Tuning an antibody against a Segatella nucleotidyltransferase domain

The target is a nucleotidyltransferase domain-containing protein from Segatella: MEKKQIIEAMHNRLHEIDPHAKAILFGSRARGTEHEGSDWDVLILLDKPKVTLQDYDKYSYPLRELGWDIDEIINPILFSKKEWEENHYTLFNHNINKEGIAIIKGVTKTTAQQLAYERTTRGRQPHNS

The starting antibody Fv, with each chain numbered sequentially: VH: QVQLQQSDAELVKPGASVKISCKASGYTFTSYAMHWVKQKPEQGLEWIGYINPGDGDTKYNEKFKGKATLTADKSSSTAYMQLNSLTSEDSAVYFCKMSSQYYWGQGTTLTVSS VL: DIVMTQSQKFMSTSLGNRVSVTCKASQNVLGALAWFQQKPGQSPKTLIYSASKRQSGVPDRFTGSGSGTDFTLTINNVQSEDLAEYFCQQSLSTHRTFGGGTKLEIK

Backbone model:
């Protein structure tokens, strides 16, 4: 129950900053293998060509502040959607696409497939395989 | 030693505007949002809004949209709140506060009197 | 908005006693709850954050407890300098909200 509420709180905090930013929970909290004290690992995807240092102040800080207030450790990692697609070959990218949970309002089930669907319906990047 | 130093008390007439300052020291100004809070005598505390000094992003309590404008100057580590179209209902003590809830400014008393 | 309620507006006690100030939230705030002390003529001072964590420099006779919607600030061994008003605040929402306050008198 609190996991769902924490995910919703993260969504609400991010949505107030930028309703177009997307976030994906990953790591042990997404896999369901977390321990007491496990971090909340969050990928934030920005609709812009490249992440800047100013983006970390804008997008990362509010989630870290939420973490401080609820006594949780929230670790945001930022990519632009373009940079994320260009890194499709990495193990990190693969793991998030496999097991990530979309951070959206009213999530009652994992929605990693929703984010993957959005990527495939907007046009797939060719793989270098 | 975090310190938030607010500007002096203001006595102003109805209809005027005022700009209250909050100078931060002892921490990295751009790393924490600055919140503003209103307190009237014998009434509770009321959140006005915040500003993120890193990029100037703001969020306001709906009751204060149009009344308050929050800005920040990174080079002087100073946050500002401007209050417009003042009425006697704006007479209060105004506090700046670090977002992590650790530190408060000393308060700025605003008196709106004809 | 998340409504914060402090049902006790006034409390009176004697030096050395234990007192408890209560705060109730209209919904679960996930422990994002702070307690402030405001002495007459002064700005608020943070005592407790994250429901139970003491701010640096706050005596350990001040303890915060509770979770969900029900929170308590306990002051053990009350001292004369504890004459103040005590407020709770939730920070789960960006729109911070405060309790109405509890004024503590020391006999």
């Amino acid at each position: 129950m609190e996991k769902k509420q924490i995910i919703e709180a993260m969504h609400n905090r991010l949505h107030e900053i930028d309703p177009h930013a997307k976030a994906i929970l990953f790591g042990s909290r997404a896999r369901g293998t977390e321990h007491e004290g496990s971090d909340w690992d969050v990928l934030i995807l920005l609709d812009k060509p490249k992440v800047t240092l100013q983006d970390y102040d804008k997008y990362s800080y509010p989630l870290r502040e939420l973490g401080w207030d609820i006594d949780e450790i929230i670790n945001p990692i930022l990519f632009s959607k373009k940079e994320w697609e260009e890194n499709h070959y990495t193990l990190f990218n693969h793991n998030i696409n496999k097991e990530g949970i979309a951070i959206i309002k009213g999530v009652t089930k994992t929605t990693a497939q929703q984010l993957a669907y959005e990527r495939t319906t907007r046009g797939r990047q060719p793989h270098n395989s | 030693q975090v310190q938030l130093q607010q500007s002096d008390a203001e006595l102003v007439k109805p209809g005027a505007s005022v700009k209250i300052s909050c100078k931060a020291s002892g921490y990295t100004f751009t790393s924490y949002a600055m919140h503003w809070v209103k307190q009237k005598p014998e009434q509770g505390l009321e959140w006005i809004g915040y500003i993120n000094p890193g990029d100037g992003d703001t969020k306001y309590n709906e009751k204060f949209k149009g009344k308050a404008t929050l800005t920040a100057d990174k080079s002087s580590s100073t946050a500002y709140m401007q209050l417009n179209s003042l009425t006697s209902e704006d007479s209060a003590v105004y506090f700046c506060k670090m977002s992590s809830q650790y530190y408060w400014g000393q308060g700025t008393t605003l008196t709106v009197s004809s | 908005d998340i409504v914060m309620t402090q049902s006790q507006k006034f409390m009176s006690t004697s030096l050395g006693n234990r007192v408890s100030v209560t705060c109730k939230a209209s919904q679960n705030v996930l422990g994002a709850l702070a307690w402030f002390q405001q002495k007459p003529g002064q700005s608020p001072k943070t005592l407790i954050y994250s429901a139970s964590k003491r701010q640096s420099g706050v005596p350990d006779r001040f303890t915060g407890s509770g979770s969900g919607t029900d929170f308590t600030l306990t002051i053990n061994n009350v001292q004369s300098e504890d004459l103040a008003e005590y407020f709770c605040q939730q920070s789960l929402s960006t729109h911070r909200t405060f309790g109405g306050g509890t004024k503590l008198e020391i006999k």

All structures here are computer models, and all binding outcomes are predicted from them rather than measured.

Round 1 mutates light-chain Val29 and Ser50, both to Trp. With these mutations, the complex is predicted to form far less readily. Val29 grazes the target's Ile70, and Ser50 hydrogen-bonds to the backbone of its Trp68 and Asp69. The variant finds no reliable placement, perhaps because one or both bulky rings cannot fit.

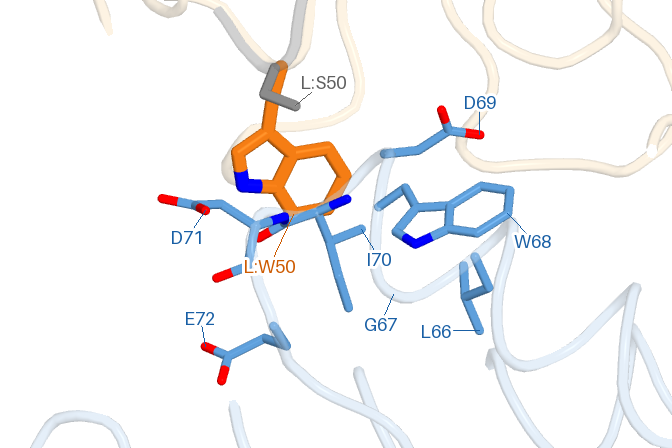
Light-chain Ser50 to Trp, overlaid on the earlier pose near target Trp68 and Asp69, with the old side chain gray, the new one orange and the target blue. Dashes in these pictures mark polar contacts in a single prediction; some don't hold up in repeat predictions, and the text doesn't count them.

Round 2 changes light-chain Leu30 to Tyr. Think of it as a large downgrade to predicted binding. Leucine nestles against the target's Glu2, Gln5, Ile6 and Ile70, while the tyrosine variant cannot be docked with confidence. This patch may suit a compact, branched side chain better than a long, flat ring.

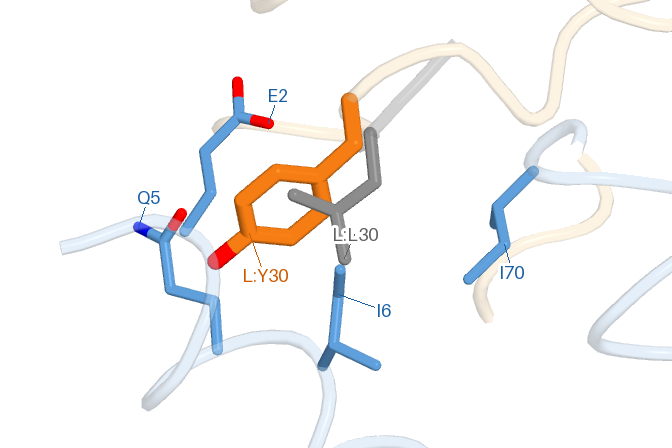
Light-chain Leu30 to Tyr, overlaid on the earlier pose near target Glu2, Gln5, Ile6 and Ile70.

Round 3 pairs light-chain Leu30 to Phe with light-chain Arg96 to Trp: a far weaker predicted hit than the running best. Again no dependable pose emerges. Besides putting a ring at position 30, the pair removes Arg96's salt bridge to the target's Glu65, along with its like-charge encounter with the target's Arg13. Either mutation could be responsible.

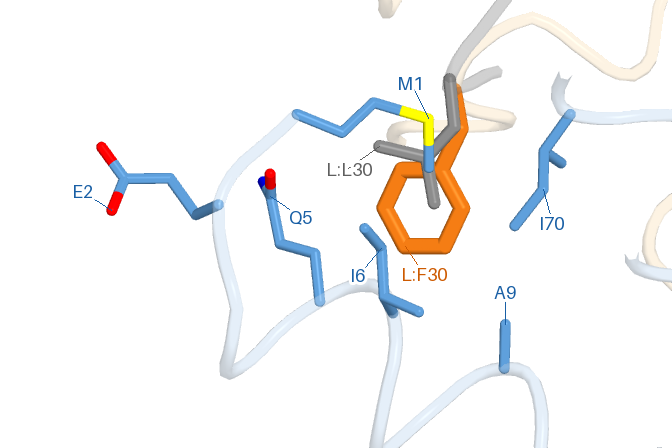
Light-chain Leu30 to Phe, with target Gln5, Ile6, Ala9 and Ile70.

Round 4 takes heavy-chain Asp55 to Leu and Ser100 to Thr. In the model, this variant seems to bind more strongly, and it becomes the running best. Asp55 rests against the target's Lys58, whereas leucine also reaches its Gln54 and Asp57, plausibly covering more surface without bringing negative charge near that aspartate. Position 100 trades a glancing touch on the target's Glu65 for one on its Asp69, and heavy-chain Tyr102 gains contact with the target's Trp68. The two mutations' shares cannot be separated.

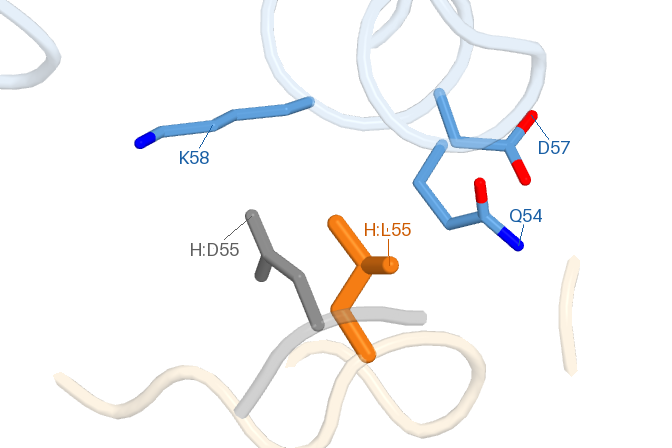
Heavy-chain Asp55 to Leu, with target Gln54, Asp57 and Lys58.

Round 5 combines light-chain Val29 to Leu with Leu30 to Tyr, a large predicted loss for binding. Position 29 gives up its faint contact with the target's Ile70. This time Tyr30 finds a place against the target's Met1, Gln5 and Ala9 and hydrogen-bonds to its Glu8, but heavy-chain Leu55 leaves the target's Lys58 and heavy-chain Tyr102 leaves its Trp68. A new hydrogen bond need not mean a better fit.

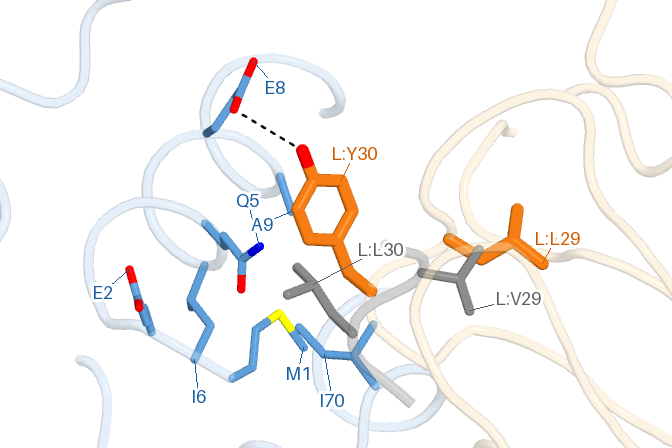
Light-chain Leu30 to Tyr and Val29 to Leu, with target Met1, Gln5, Glu8, Ala9 and Ile70.

Round 6 brings light-chain Ala32 to Asp and Leu92 to Trp. The model's comment on the pair: seems to hurt binding badly. Ala32 lies against the target's Asp69, and the backbone of Leu92 hydrogen-bonds to its Arg13. The variant has no trustworthy pose. Repulsion between aspartates and crowding by tryptophan are both plausible causes.

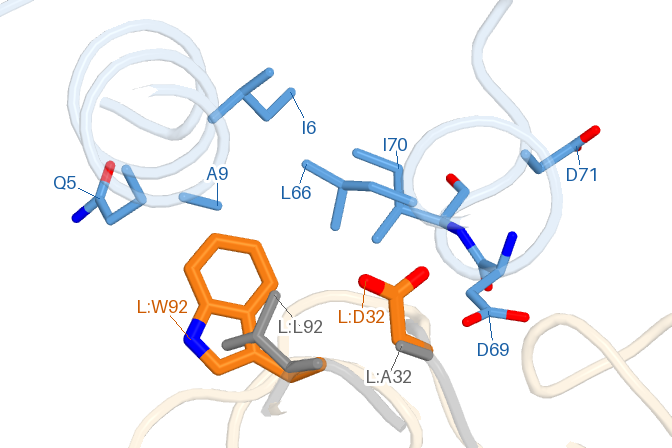
Light-chain Leu92 to Trp and Ala32 to Asp, overlaid on the earlier pose near target Ala9, Asp69 and Ile70.

Round 7 mutates light-chain Ala32 to Val. With this change, the complex is expected to form more readily, and the variant takes over as the running best. The pose shifts, and position 32 moves from the target's Asp69 to its Met1 and Ile70, greasy neighbors that likely welcome the extra methyl groups. Heavy-chain His35 gains a hydrogen bond to the target's Glu65, and heavy-chain Tyr32 and Tyr50 meet its Trp68 and Tyr61, respectively, though heavy-chain Leu55 and Tyr102 lose contacts.

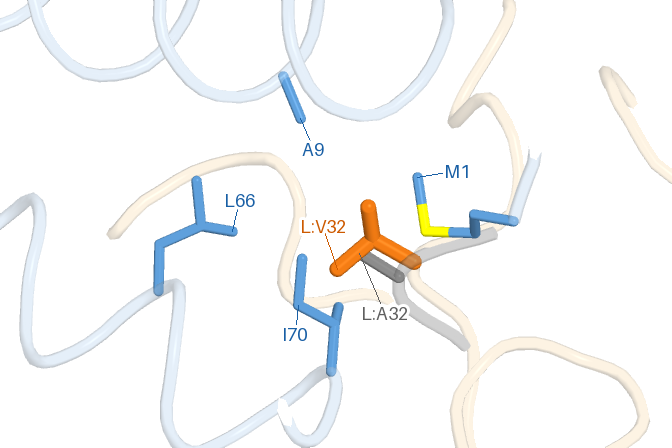
Light-chain Ala32 to Val, with the old binder overlaid on the new pose near target Met1, Leu66 and Ile70.

Round 8 changes heavy-chain Ser31 to Arg and light-chain Gly31 to Ser. Think of the pair as neutral for predicted binding. The arginine only skims the target's Trp68, as its predecessor did. The new serine turns glycine's faint touches into contact with the target's Met1 and a hydrogen bond to its Gln5, while heavy-chain Ser99 loses the target's Trp68. These effects may cancel, and neither mutation is kept.

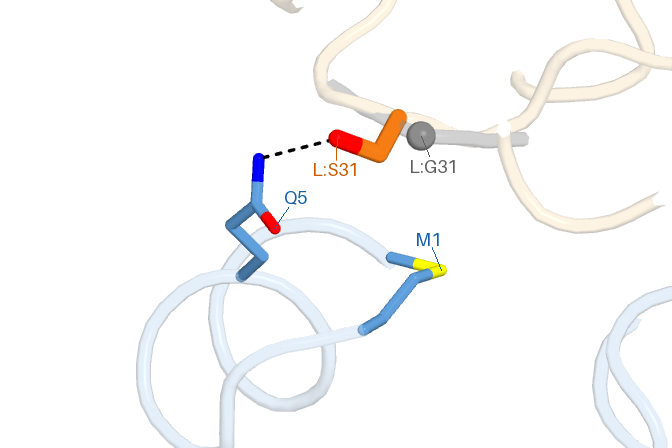
Light-chain Gly31 to Ser, with target Met1 and Gln5.

Round 9 tests heavy-chain Asp57 to Thr and Gln101 to Leu: a stronger predicted hit, and the new running best. Heavy-chain Asp57 sits against the target's own Asp57, negative facing negative. Threonine keeps the contact and replaces that likely repulsion with a hydrogen bond. Leu101 leans on the target's Asp69, where glutamine had no stable partner, and heavy-chain Thr100 now hydrogen-bonds to the same residue. Some contacts with the target's Tyr61 and Trp68 fade. Either mutation, or both, could explain the gain.

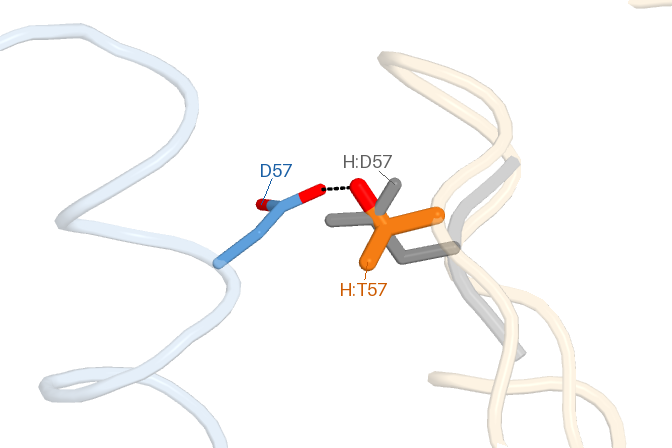
Heavy-chain Asp57 to Thr, with target Asp57.

Round 10 turns heavy-chain Asn52 and Leu55 both into Asp. By prediction, this variant seems to bind far less strongly than the running best. Asn52 had touched the target's Asp57 and Tyr61, and Leu55 its Leu53, Gln54 and Asp57. Now both positions put negative charge beside the target's Asp57, and heavy-chain Thr57 loses its hold there. Repulsion is the likely reason, along with lost packing.

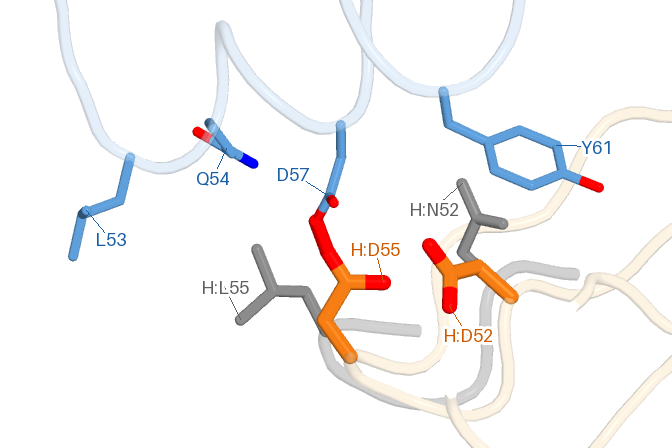
Heavy-chain Leu55 to Asp and Asn52 to Asp, with target Leu53, Gln54, Asp57 and Tyr61.

Round 11 takes light-chain Gly31 to Ile, a large loss for modeled binding. Glycine just brushes the target's Met1, while isoleucine presses on its Gln5. Light-chain Tyr49 gains contacts with the target's Ile70 and Asp71, but heavy-chain Leu55 comes off its Leu53 and Gln54. Since serine was tolerated in round 8, the larger side chain may be nudging the antibody out of position.

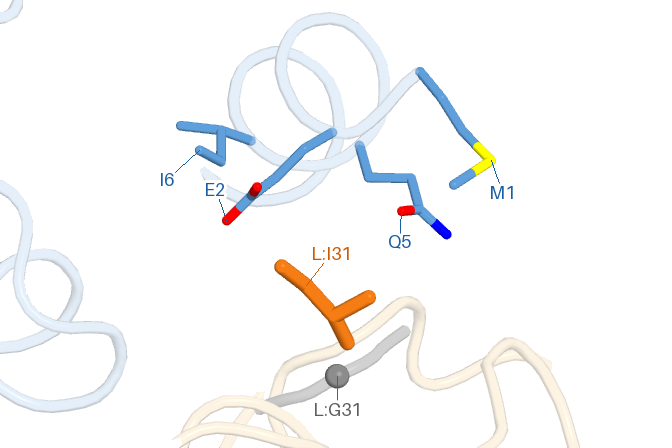
Light-chain Gly31 to Ile, with target Met1, Glu2, Gln5 and Ile6.

Round 12 mutates heavy-chain Asn52 to Ile. The model's verdict: seems not to matter for binding. Isoleucine lies against the target's Asp57 and Tyr61 just as asparagine does, suggesting that the amide is dispensable. Asn52 stays.

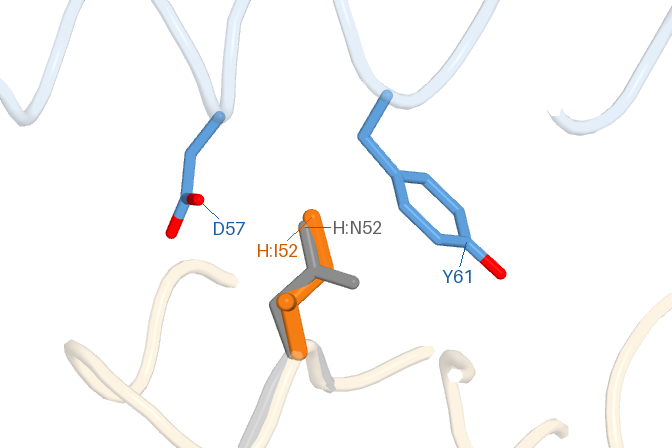
Heavy-chain Asn52 to Ile, with target Asp57 and Tyr61.

Round 13 changes heavy-chain Asn52 to Val. With this mutation, the complex is predicted to form about as readily. Valine keeps the same two target partners, though heavy-chain Leu55 slips off the target's Asp57. The position appears to accept various modest, uncharged side chains, and the running best is unchanged.

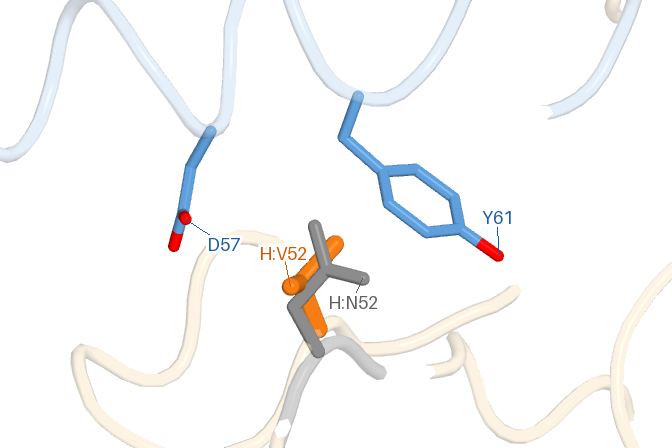
Heavy-chain Asn52 to Val, with target Asp57 and Tyr61.

Round 14 pairs light-chain Tyr49 to Gln with Arg96 to Glu. Think of this as a steep downgrade to expected binding. Tyr49, a framework residue, rests on the target's Asp71, and Arg96 by now forms salt bridges with its Glu65 and Asp69. The variant cannot be placed reliably. Reversing the charge beside two acids is a likely culprit, though losing the ring may also matter.

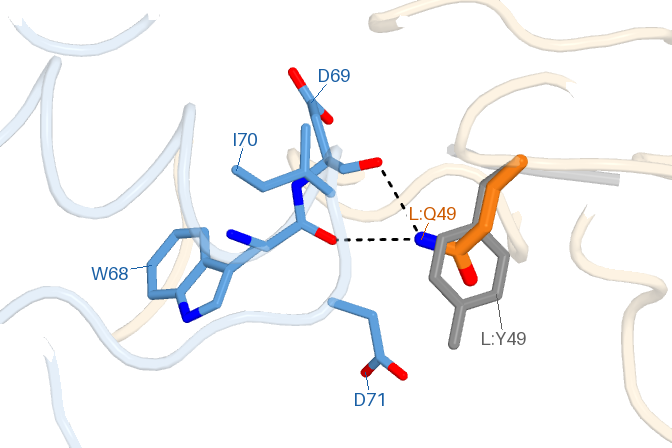
Light-chain Tyr49 to Gln, with target Trp68, Asp69, Ile70 and Asp71.

Round 15 makes heavy-chain Leu55 to Ala and Tyr102 to Leu: a weaker predicted hit than the running best. Alanine gives up the target's Leu53 and Gln54 and scarcely reaches its Asp57, while Leu102 fails to hold the target's Trp68 as tyrosine did. Both smaller side chains leave surface uncovered, which probably outweighs light-chain Thr94's new packing on the target's Arg13 and Glu16.

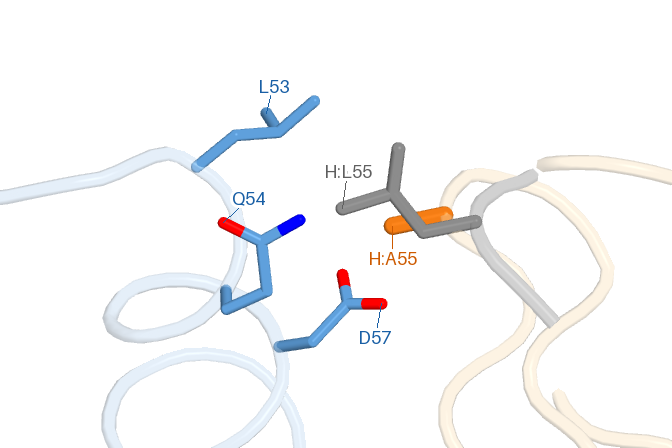
Heavy-chain Leu55 to Ala, with target Leu53, Gln54 and Asp57.

The overall best is the round 9 design, carrying heavy-chain Leu55, Thr57, Thr100 and Leu101 plus light-chain Val32. Its interface is modeled with confidence, and it is predicted to bind far better than the start: VH: QVQLQQSDAELVKPGASVKISCKASGYTFTSYAMHWVKQKPEQGLEWIGYINPGLGTTKYNEKFKGKATLTADKSSSTAYMQLNSLTSEDSAVYFCKMSTLYYWGQGTTLTVSS VL: DIVMTQSQKFMSTSLGNRVSVTCKASQNVLGVLAWFQQKPGQSPKTLIYSASKRQSGVPDRFTGSGSGTDFTLTINNVQSEDLAEYFCQQSLSTHRTFGGGTKLEIK

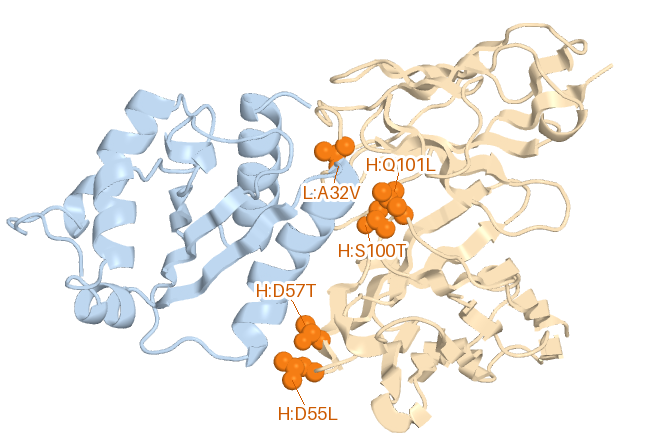
The whole final complex, with the target pale blue, the binder pale orange and the side chains that differ from the start as orange spheres.

So what does this target want? Around its Asp57, the predictions favor uncharged heavy-chain residues: leucine at 55 for packing, threonine at 57 for a hydrogen bond, and asparagine, isoleucine or valine at 52. The target's Glu65 and Asp69 take salt bridges from light-chain Arg96 and hydrogen bonds from heavy-chain His35, Ser99 and Thr100 and light-chain Ser91. Heavy-chain Tyr32 and Tyr102 cover its Trp68, light-chain Tyr49 and Lys53 meet its Asp71, and light-chain residues 91 to 94 hydrogen-bond to its Arg13 and Glu16, though most of these roles were never tested singly.

Near the target's first helix and Ile70, the predictions favor compact light-chain residues: leucine at 30, glycine or serine at 31, and valine at 32. They argue against aromatic rings at 30 and bulk at 31. Less certainly, because those mutations came in pairs, they also argue against added tryptophans, trimming heavy-chain Leu55 and Tyr102, and negative charge facing the target's Asp57, Glu65 or Asp69.